A tryptophan on a helix was the landmark of this site on a bacterial PIN domain-containing protein. The site also took in a short, tyrosine-bearing loop and a helix with a largely nonpolar face.

Target sequence: MPPDSVLYWDSSAVLSALVKDRHSDQAWESARKKAYHLISSLVVAEVHAVLNRMNREGYLADILVKAALEAFSQGPWRLVRLDPLPSDIASLARKWPLRGADLWHLALAVRLKQDLPELGLLTFDRRLNAAAWGEGLWLSVGDGSVGR

The starting design was a helical minibinder of 93 residues: MNIFALFFFLMTGDIEGFSDSEKEIIKELREKIDDYYDKVEEKMGFSDHHSHHHDPEHKRELRKKLNKLAEELFREMQEFVDKNPDIINFSLK

This is the structural model for those sequences.
């Protein structure tokens, strides 16, 4: 059956799929969903930056950086080469108290939803998740085929 | 390398389509991964304490310990694959 759902992943959600943390089970379950899985170029930059920082700070072994990057390249994610609109960034910044990267993810997801009405934003950050819900970017019931 | 794909599959994969004997192999490998993470938590104290100490020497010693544990895990996984060569293809299912 072709995918009926579209997930845009922020960087934290992707990292939870690549390195074991308290959100990893949900990230892995989401990655297995029959869906189009979208990421931005910002996710690529942040994944590399965070994995290397964890390694430098002694939280992630050298071989696990390799394993995480291999998993990233082999995972279900498709890179969307699109930027958020500056006007969306400005208006969303007035509405939601978000860090710059989270604001970027939100604004891009809002832009993508214009052409992909079924799109939901997947994040484990509480502030970004609340903003995504306020902008109508929640994951629909049709996305919940995993519960079967 | 395919060992990394196997590692990721063991962490994340749905095993519903595997036979009972294949599930037992997956369970044994998952236990090795779980044991690794238990050892990491023990050595880092990560689950119980926040370290205030940002000493570069402490970070270097912690990185050495983490690298040794992770290399031991991947060596054990590779030895298991060497004995059961079909396992490397589980990630392709």
């Amino acid at each position: 059956m072709p995918p009926d759902s579209v997930l845009y992943w922020d960087s934290s959600a992707v990292l939870s799929a690549l390195v074991k943390d308290r959100h990893s089970d949900q990230a892995w379950e989401s990655a297995r969903k029959k869906a189009y899985h979208l990421i931005s170029s910002l996710v690529v930059a942040e994944v590399h930056a965070v994995l290397n920082r964890m390694n430098r700070e002694g939280y992630l072994a050298d071989i696990l950086v390799k394993a995480a990057l291999e998993a990233f390249s082999q995972g279900p994610w498709r890179l969307v080469r699109l930027d958020p609109l500056p006007s969306d960034i400005a208006s969303l910044a007035r509405k939601w108290p978000l860090r710059g990267a989270d604001l970027w993810h939100l604004a891009l997801a809002v832009r993508l939803k214009q052409d992909l009405p079924e799109l939901g934003l997947l994040t484990f950050d509480r502030r970004l998740n609340a903003a995504a819900w306020g902008e109508g970017l929640w994951l629909s019931v049709g996305d919940g085929s995993v519960g079967r | 390398m395919n060992i990394f794909a196997l590692f990721f599959f063991l962490m994340t994969g749905d095993i519903e389509g595997f036979s009972d004997s294949e599930k037992e192999i997956i369970k044994e490998l998952r236990e090795k991964i779980d044991d690794y993470y238990d050892k990491v938590e023990e050595k880092m104290g990560f689950s119980d304490h926040h370290s205030h100490h940002h000493d570069p020497e402490h970070k270097r010693e912690l990185r050495k310990k983490l690298n040794k544990l992770a290399e031991e895990l991947f060596r054990e996984m590779q030895e298991f694959v060497d004995k059961n060569p079909d396992i490397i293809n589980f990630s392709l299912k």

All structures and binding effects described here were computed, not measured.

In the binder's first helix, Phe4 lay against target Ile63, Lys66, Ala67 and Glu70, Phe7 against Leu64 and Ala67, and Phe8 against Ala71. Binder Met11 and Thr12 met the tryptophan, Trp28, with Met11 also reaching target Lys20. From the second helix, Tyr36, Tyr37 and Met44 touched target Leu64, Lys20 and Tyr59, respectively. The third helix set Leu66 against target Tyr59 and Phe74 against Ile63 and Leu64, while its Asn67 hydrogen-bonded to target Asp62.

Each candidate carried one or two swaps in the binder and was compared with the reference, the best design up to that point.

## Candidate 1

Phe7 to Asn, together with Arg63 to Met, was predicted to bind far worse. Phe7 had covered target Leu64 and Ala67, while Arg63, in the third helix, had only grazed target Asn55, Arg56, Gly58 and Asp62. The new binder could not be placed reliably. Losing a nonpolar ring or a positive charge near Asp62 could each have mattered, and the starting design remained the reference.

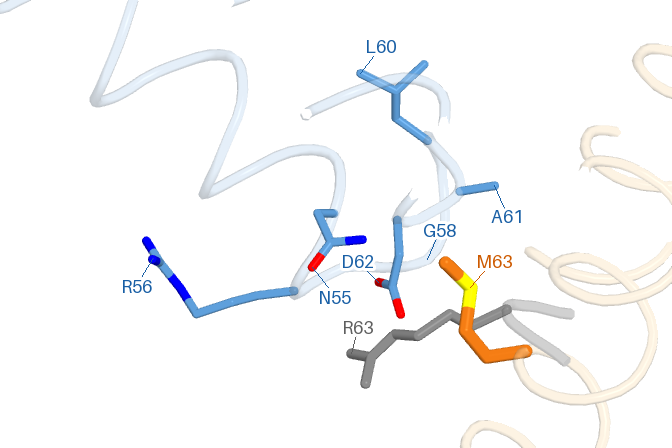
Binder Arg63 to Met, with the old side chain gray, the new one orange, and target Asn55, Arg56, Gly58, Leu60, Ala61 and Asp62 blue. Only one of the repeated predictions is pictured each time, with dashes for its possible hydrogen bonds; the discussion ignores those that don't recur across predictions.

## Candidate 2

Thr12 to Ser was expected to enhance affinity. Like threonine, serine rested against target Trp28 and made a backbone hydrogen bond to target Arg32. Dropping the methyl group may have eased the fit or suited the helix, though the unchanged contacts offered no explanation. This candidate became the reference.

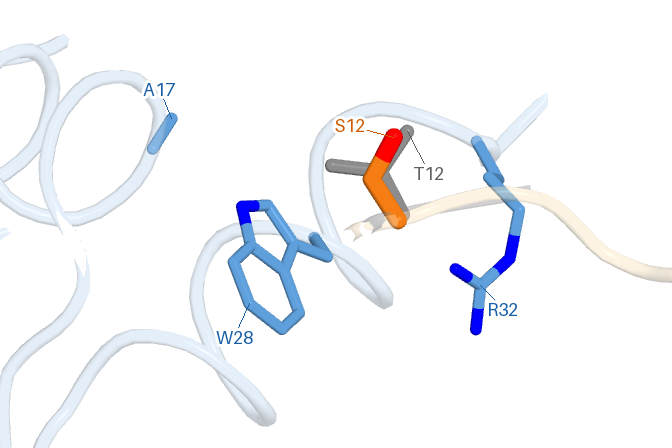
Binder Thr12 to Ser, beside target Ala17, Trp28 and Arg32.

## Candidate 3

Ser21 to Glu left the modelled interaction about as strong as before. Neither side chain at this second-helix position held a contact with the target, so the added charge presumably had little to act on. Elsewhere, binder Arg63 settled against target Gly58 without evident benefit. The swap was not kept.

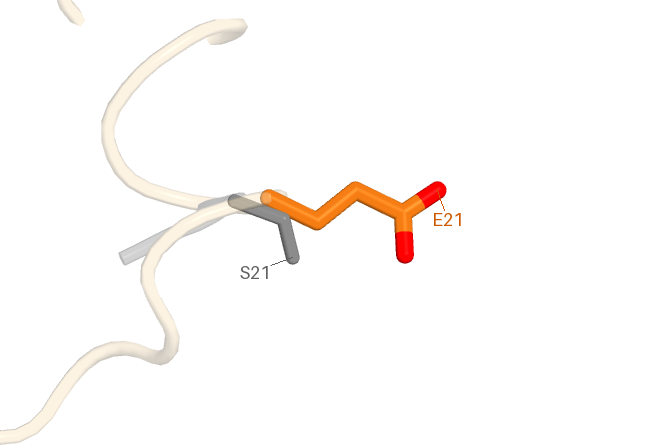
Binder Ser21 to Glu, with no target residue near enough to draw.

## Candidate 4

The pairing of Lys59 to Asn and Phe74 to Ile was computed to be highly unfavorable. In the third helix, Lys59 had brushed target Glu57, and Phe74 had covered target Ile63 and Leu64. No dependable binding geometry emerged afterward. The shorter isoleucine may have failed to reach that nonpolar patch, although the lost lysine charge could also have contributed. Both swaps were discarded.

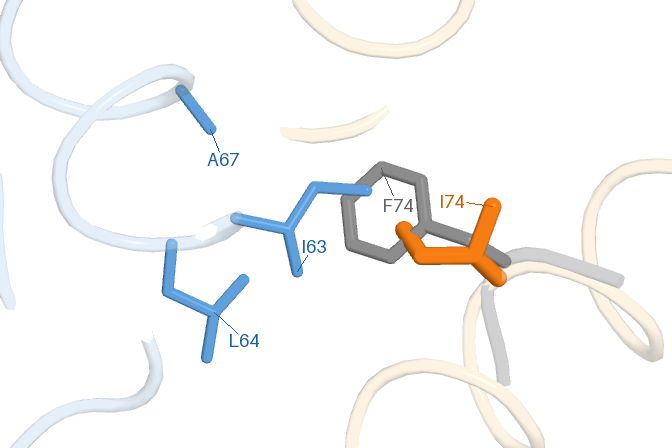
Binder Phe74 to Ile, facing target Ile63, Leu64 and Ala67.

## Candidate 5

With Asp86 to Lys, predicted affinity was essentially unchanged. This fourth-helix position made no lasting contact with the target in either form, which probably explained why even a charge reversal was tolerated. The reference kept its aspartate.

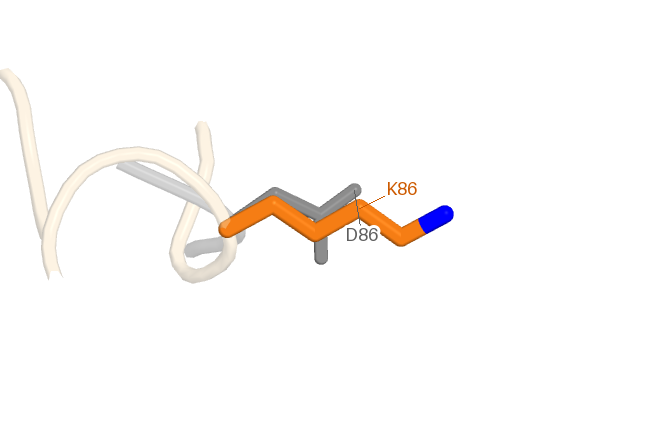
Binder Asp86 to Lys, with no target residue within drawing range.

## Candidate 6

The modelled interaction got stronger with Ala5 to Leu and Leu62 to Arg. Ala5 had made no steady contact, whereas leucine reached from the first helix to target Glu70 and Gln74. In the third helix, Leu62 had merely skimmed target Gly58. Arginine lay along target Gly58 and Tyr59 and hydrogen-bonded to the backbone of Glu57 and Gly58, a natural role for a long donor side chain beside a loop's exposed carbonyls.

Binder Leu66 also gained packing against target Leu60 and Ala61. Either swap, or both, could have supplied the benefit, and they went forward together in the new reference.

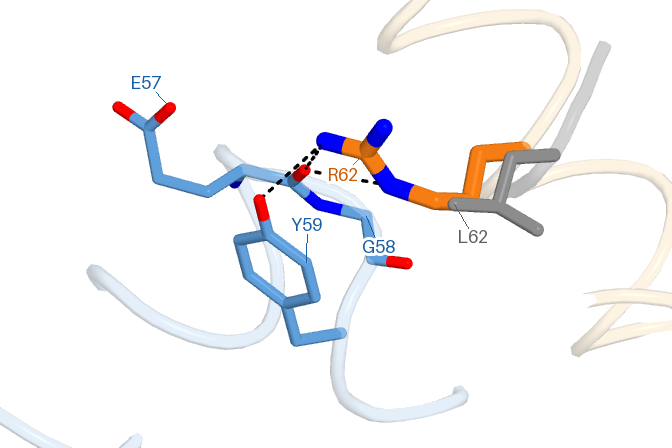
Binder Leu62 to Arg, alongside target Glu57, Gly58 and Tyr59.

## Candidate 7

Gly45 to Ala was expected to reduce affinity sharply. Neither residue engaged the target from this loop between the second and third helices. However, binder Leu66 lost its contacts with target Leu60 and Ala61, while binder Arg63 and Asn67 picked up target Gly58 and Ala61, respectively. Glycine allows backbone angles that are costly for alanine, so an altered loop may have shifted the third helix. Gly45 stayed.

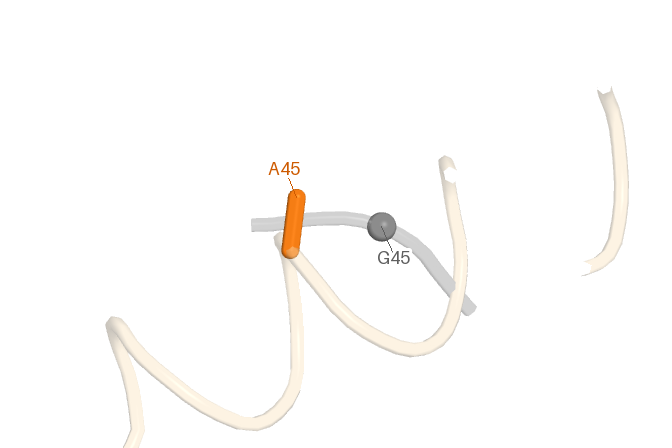
Binder Gly45 to Ala, with the old binder laid onto the new pose and no target residue close enough to show.

## Candidate 8

Asp48 to Glu was computed to be roughly neutral. The swap lengthened a side chain in the same loop while preserving its charge, and neither version had a steady partner on the target. It was not carried forward.

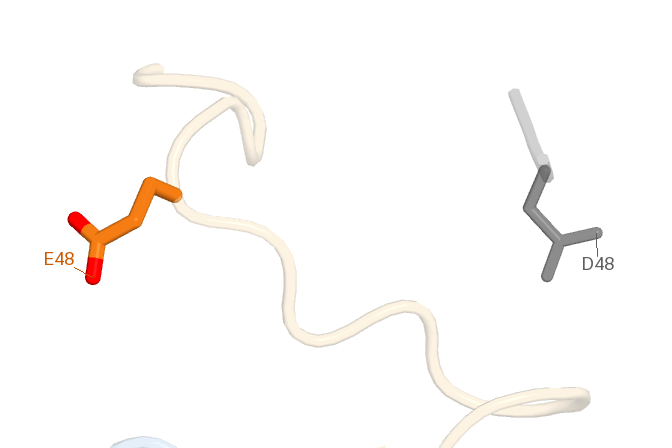
Binder Asp48 to Glu, with the old binder superimposed on the new pose and no target residue in drawing range.

## Candidate 9

A candidate combining Phe4 to Tyr with Glu24 to Arg was predicted to bind about as well as the reference. Tyrosine occupied the same bed of target Ile63, Lys66, Ala67 and Glu70, suggesting that the ring did the packing and the hydroxyl added little. Position 24, in the binder's second helix, had no regular contact before or after. Neither swap was adopted.

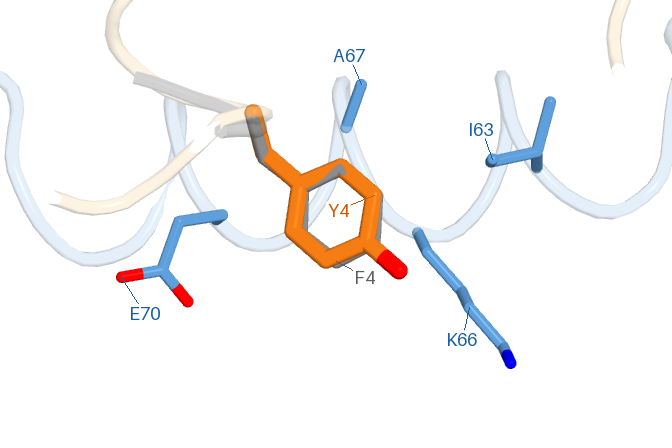
Binder Phe4 to Tyr, among target Ile63, Lys66, Ala67 and Glu70.

## Candidate 10

Phe7 to Ile and Leu66 to Thr made the modelled interaction much weaker. In this reference Phe7 rested on target Leu64, but isoleucine managed only a glancing touch on Ala67. Threonine retained Leu66's contacts with target Leu60 and Ala61 and hydrogen-bonded to the Gly58 backbone, but gave up Tyr59.

Meanwhile, binder Arg62 lost its own bond to that glycine, and binder Leu5 left target Glu70. A new backbone hydrogen bond from binder Met11 to target Trp28, and packing of binder Arg63 on Gly58, evidently did not compensate. Reduced nonpolar coverage was a plausible cause, though neither swap could be singled out. Both were dropped.

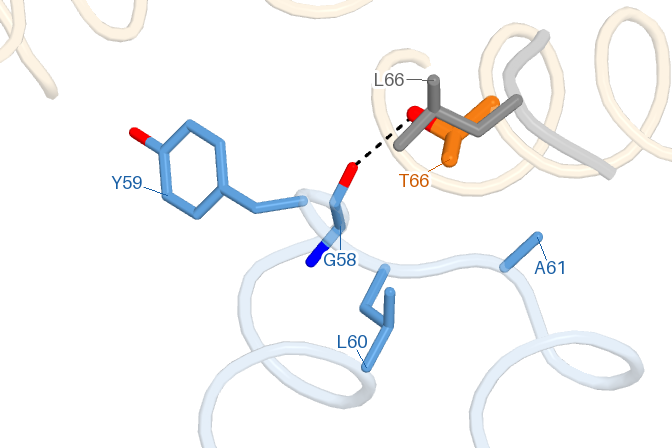
Binder Leu66 to Thr, next to target Gly58, Tyr59, Leu60 and Ala61.

## Candidate 11

Expected affinity hardly moved with Met11 to Gln and Met44 to Ile. Glutamine, similar to methionine in length and flexibility, still lay against target Trp28. Binder Met44 no longer had its initial contact with target Tyr59 in this reference, and isoleucine established no steady contact either. Both methionines were retained.

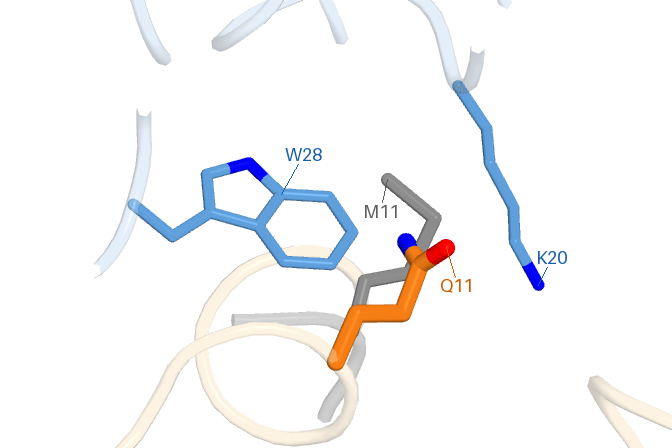
Binder Met11 to Gln, near target Lys20 and Trp28.

## Candidate 12

Phe8 to Ala, accompanied by Asp86 to Lys, made no appreciable difference to predicted binding. Phe8 had leaned on target Ala71, which alanine scarcely reached, and binder position 86 again had no steady partner. Since Asp86 to Lys had been neutral alone, the Phe8 ring appeared dispensable despite lying at the interface. The reference stood.

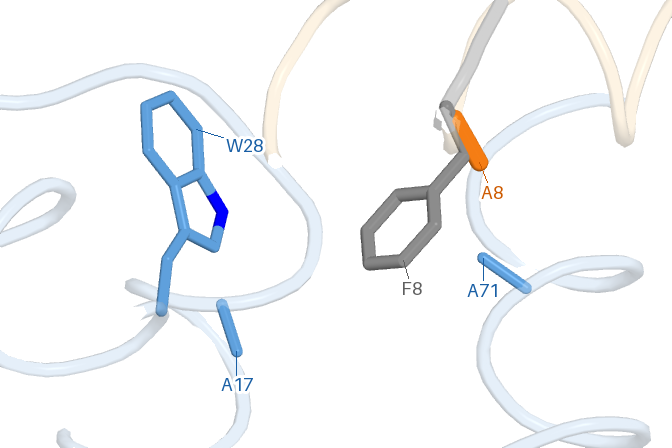
Binder Phe8 to Ala, with target Ala17, Trp28 and Ala71.

## Candidate 13

Phe7 to Tyr was computed to be about as favorable as the reference. Tyrosine preserved the contact with target Leu64. That fitted a preference for an aromatic ring here, although the earlier asparagine and isoleucine had each come with a second swap. Phenylalanine was kept.

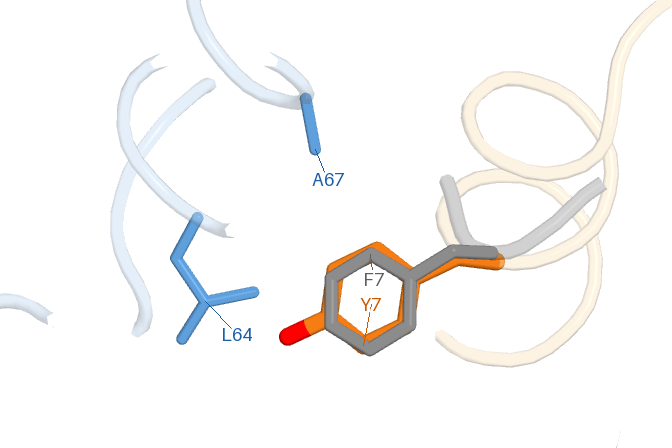
Binder Phe7 to Tyr, opposite target Leu64 and Ala67.

## Candidate 14

Together, Asn2 to Phe and Phe8 to Leu were expected to reduce affinity. Asn2, just ahead of the first helix, had lightly touched target Glu70, whereas phenylalanine found no stable contact. Leucine still met target Ala71. The earlier tolerance of alanine at position 8 cast some suspicion on the swap at position 2, but the contacts did not settle the matter. Neither swap went forward.

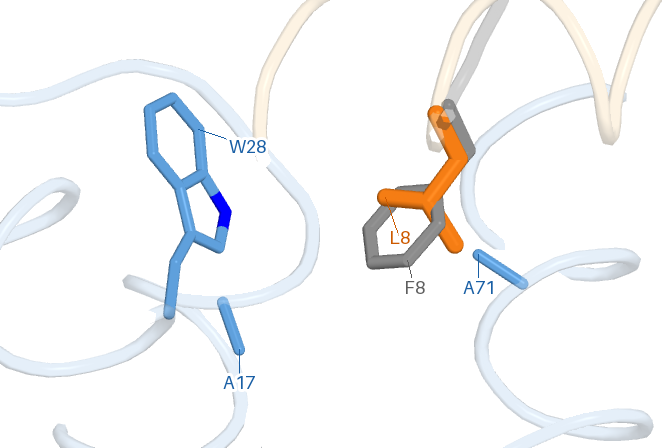
Binder Phe8 to Leu, with target Ala17, Trp28 and Ala71.

## Candidate 15

With Ala70 to Ile, the design was predicted to bind far worse. This third-helix alanine had been in faint contact with target Ala61 and Ile63, and the isoleucine version gave no trustworthy placement. The light contact may have marked a tight space, with room for a methyl group but not a branched side chain. Alanine remained.

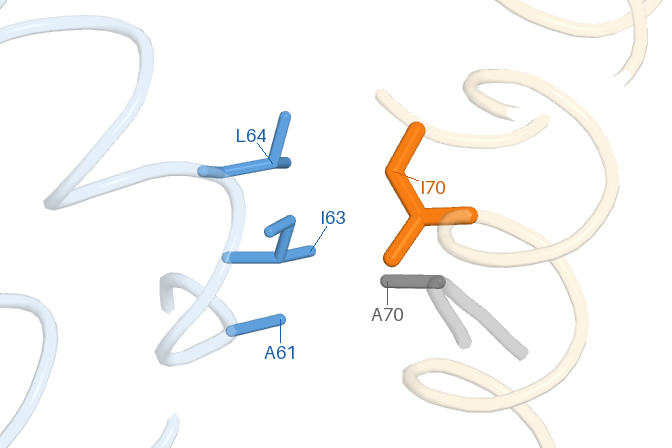
Binder Ala70 to Ile, beside target Ala61, Ile63 and Leu64.

## Candidate 16

Tyr37 to Trp was computed to be unfavorable. Tryptophan kept the tyrosine's contact with target Lys20 and also reached Leu64, so lost contacts did not explain the result. The larger ring may have fitted awkwardly between the second helix and the target. The swap was set aside.

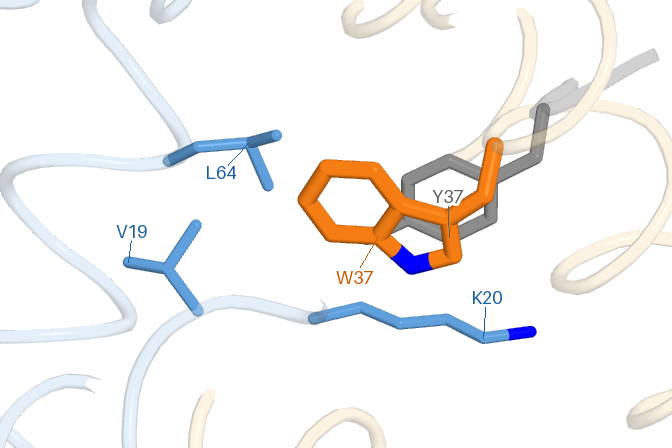
Binder Tyr37 to Trp, near target Val19, Lys20 and Leu64.

## The final design

The best design was candidate 6, which carried Thr12 to Ser, Ala5 to Leu and Leu62 to Arg. It was predicted to bind far better than the starting design, and its interface was modelled with confidence.

Final sequence: MNIFLLFFFLMSGDIEGFSDSEKEIIKELREKIDDYYDKVEEKMGFSDHHSHHHDPEHKRERRKKLNKLAEELFREMQEFVDKNPDIINFSLK

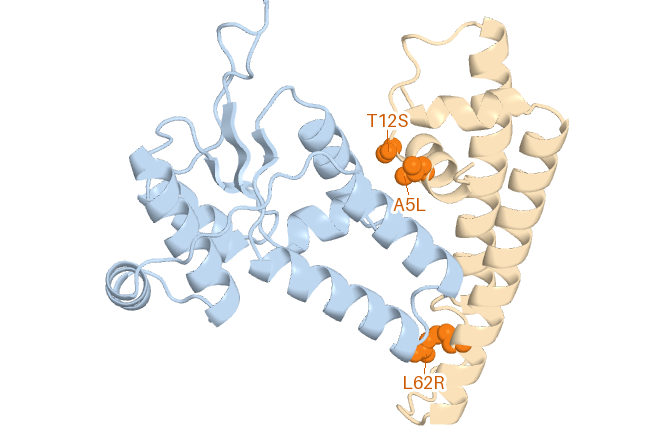
The whole final complex, with the target pale blue, the binder pale orange and the side chains that differ from the start as orange spheres.

## What the predictions favored

The predictions favored aromatic cover over the target helix around Ile63 and Leu64, supplied by binder Phe4, Phe7, Tyr36 and Phe74, with Leu5 extending to target Glu70 and Gln74. Tyrosine was tolerated at binder positions 4 and 7, while position 8 seemed not to need a ring. Beside target Trp28, serine was preferred to threonine at binder position 12, and either methionine or glutamine served at 11.

Around the target's loop, the favored design mixed nonpolar packing with polar bonds. Binder Leu66 covered target Tyr59, Leu60 and Ala61, Arg62 bonded to the backbone of target Glu57 and Gly58, and Asn67 bonded to target Asp62. In the final model, binder Lys59 and Arg63 formed salt bridges with target Glu57 and Asp62, respectively, and Arg63 also hydrogen-bonded to target Asn55.

Charge changes away from the interface brought no predicted gain. The models argued against enlarging binder Gly45, Ala70 or Tyr37 and, on the less direct evidence of paired swaps, against trading Phe7, Leu66 or Phe74 for smaller side chains or removing the charges of Lys59 and Arg63.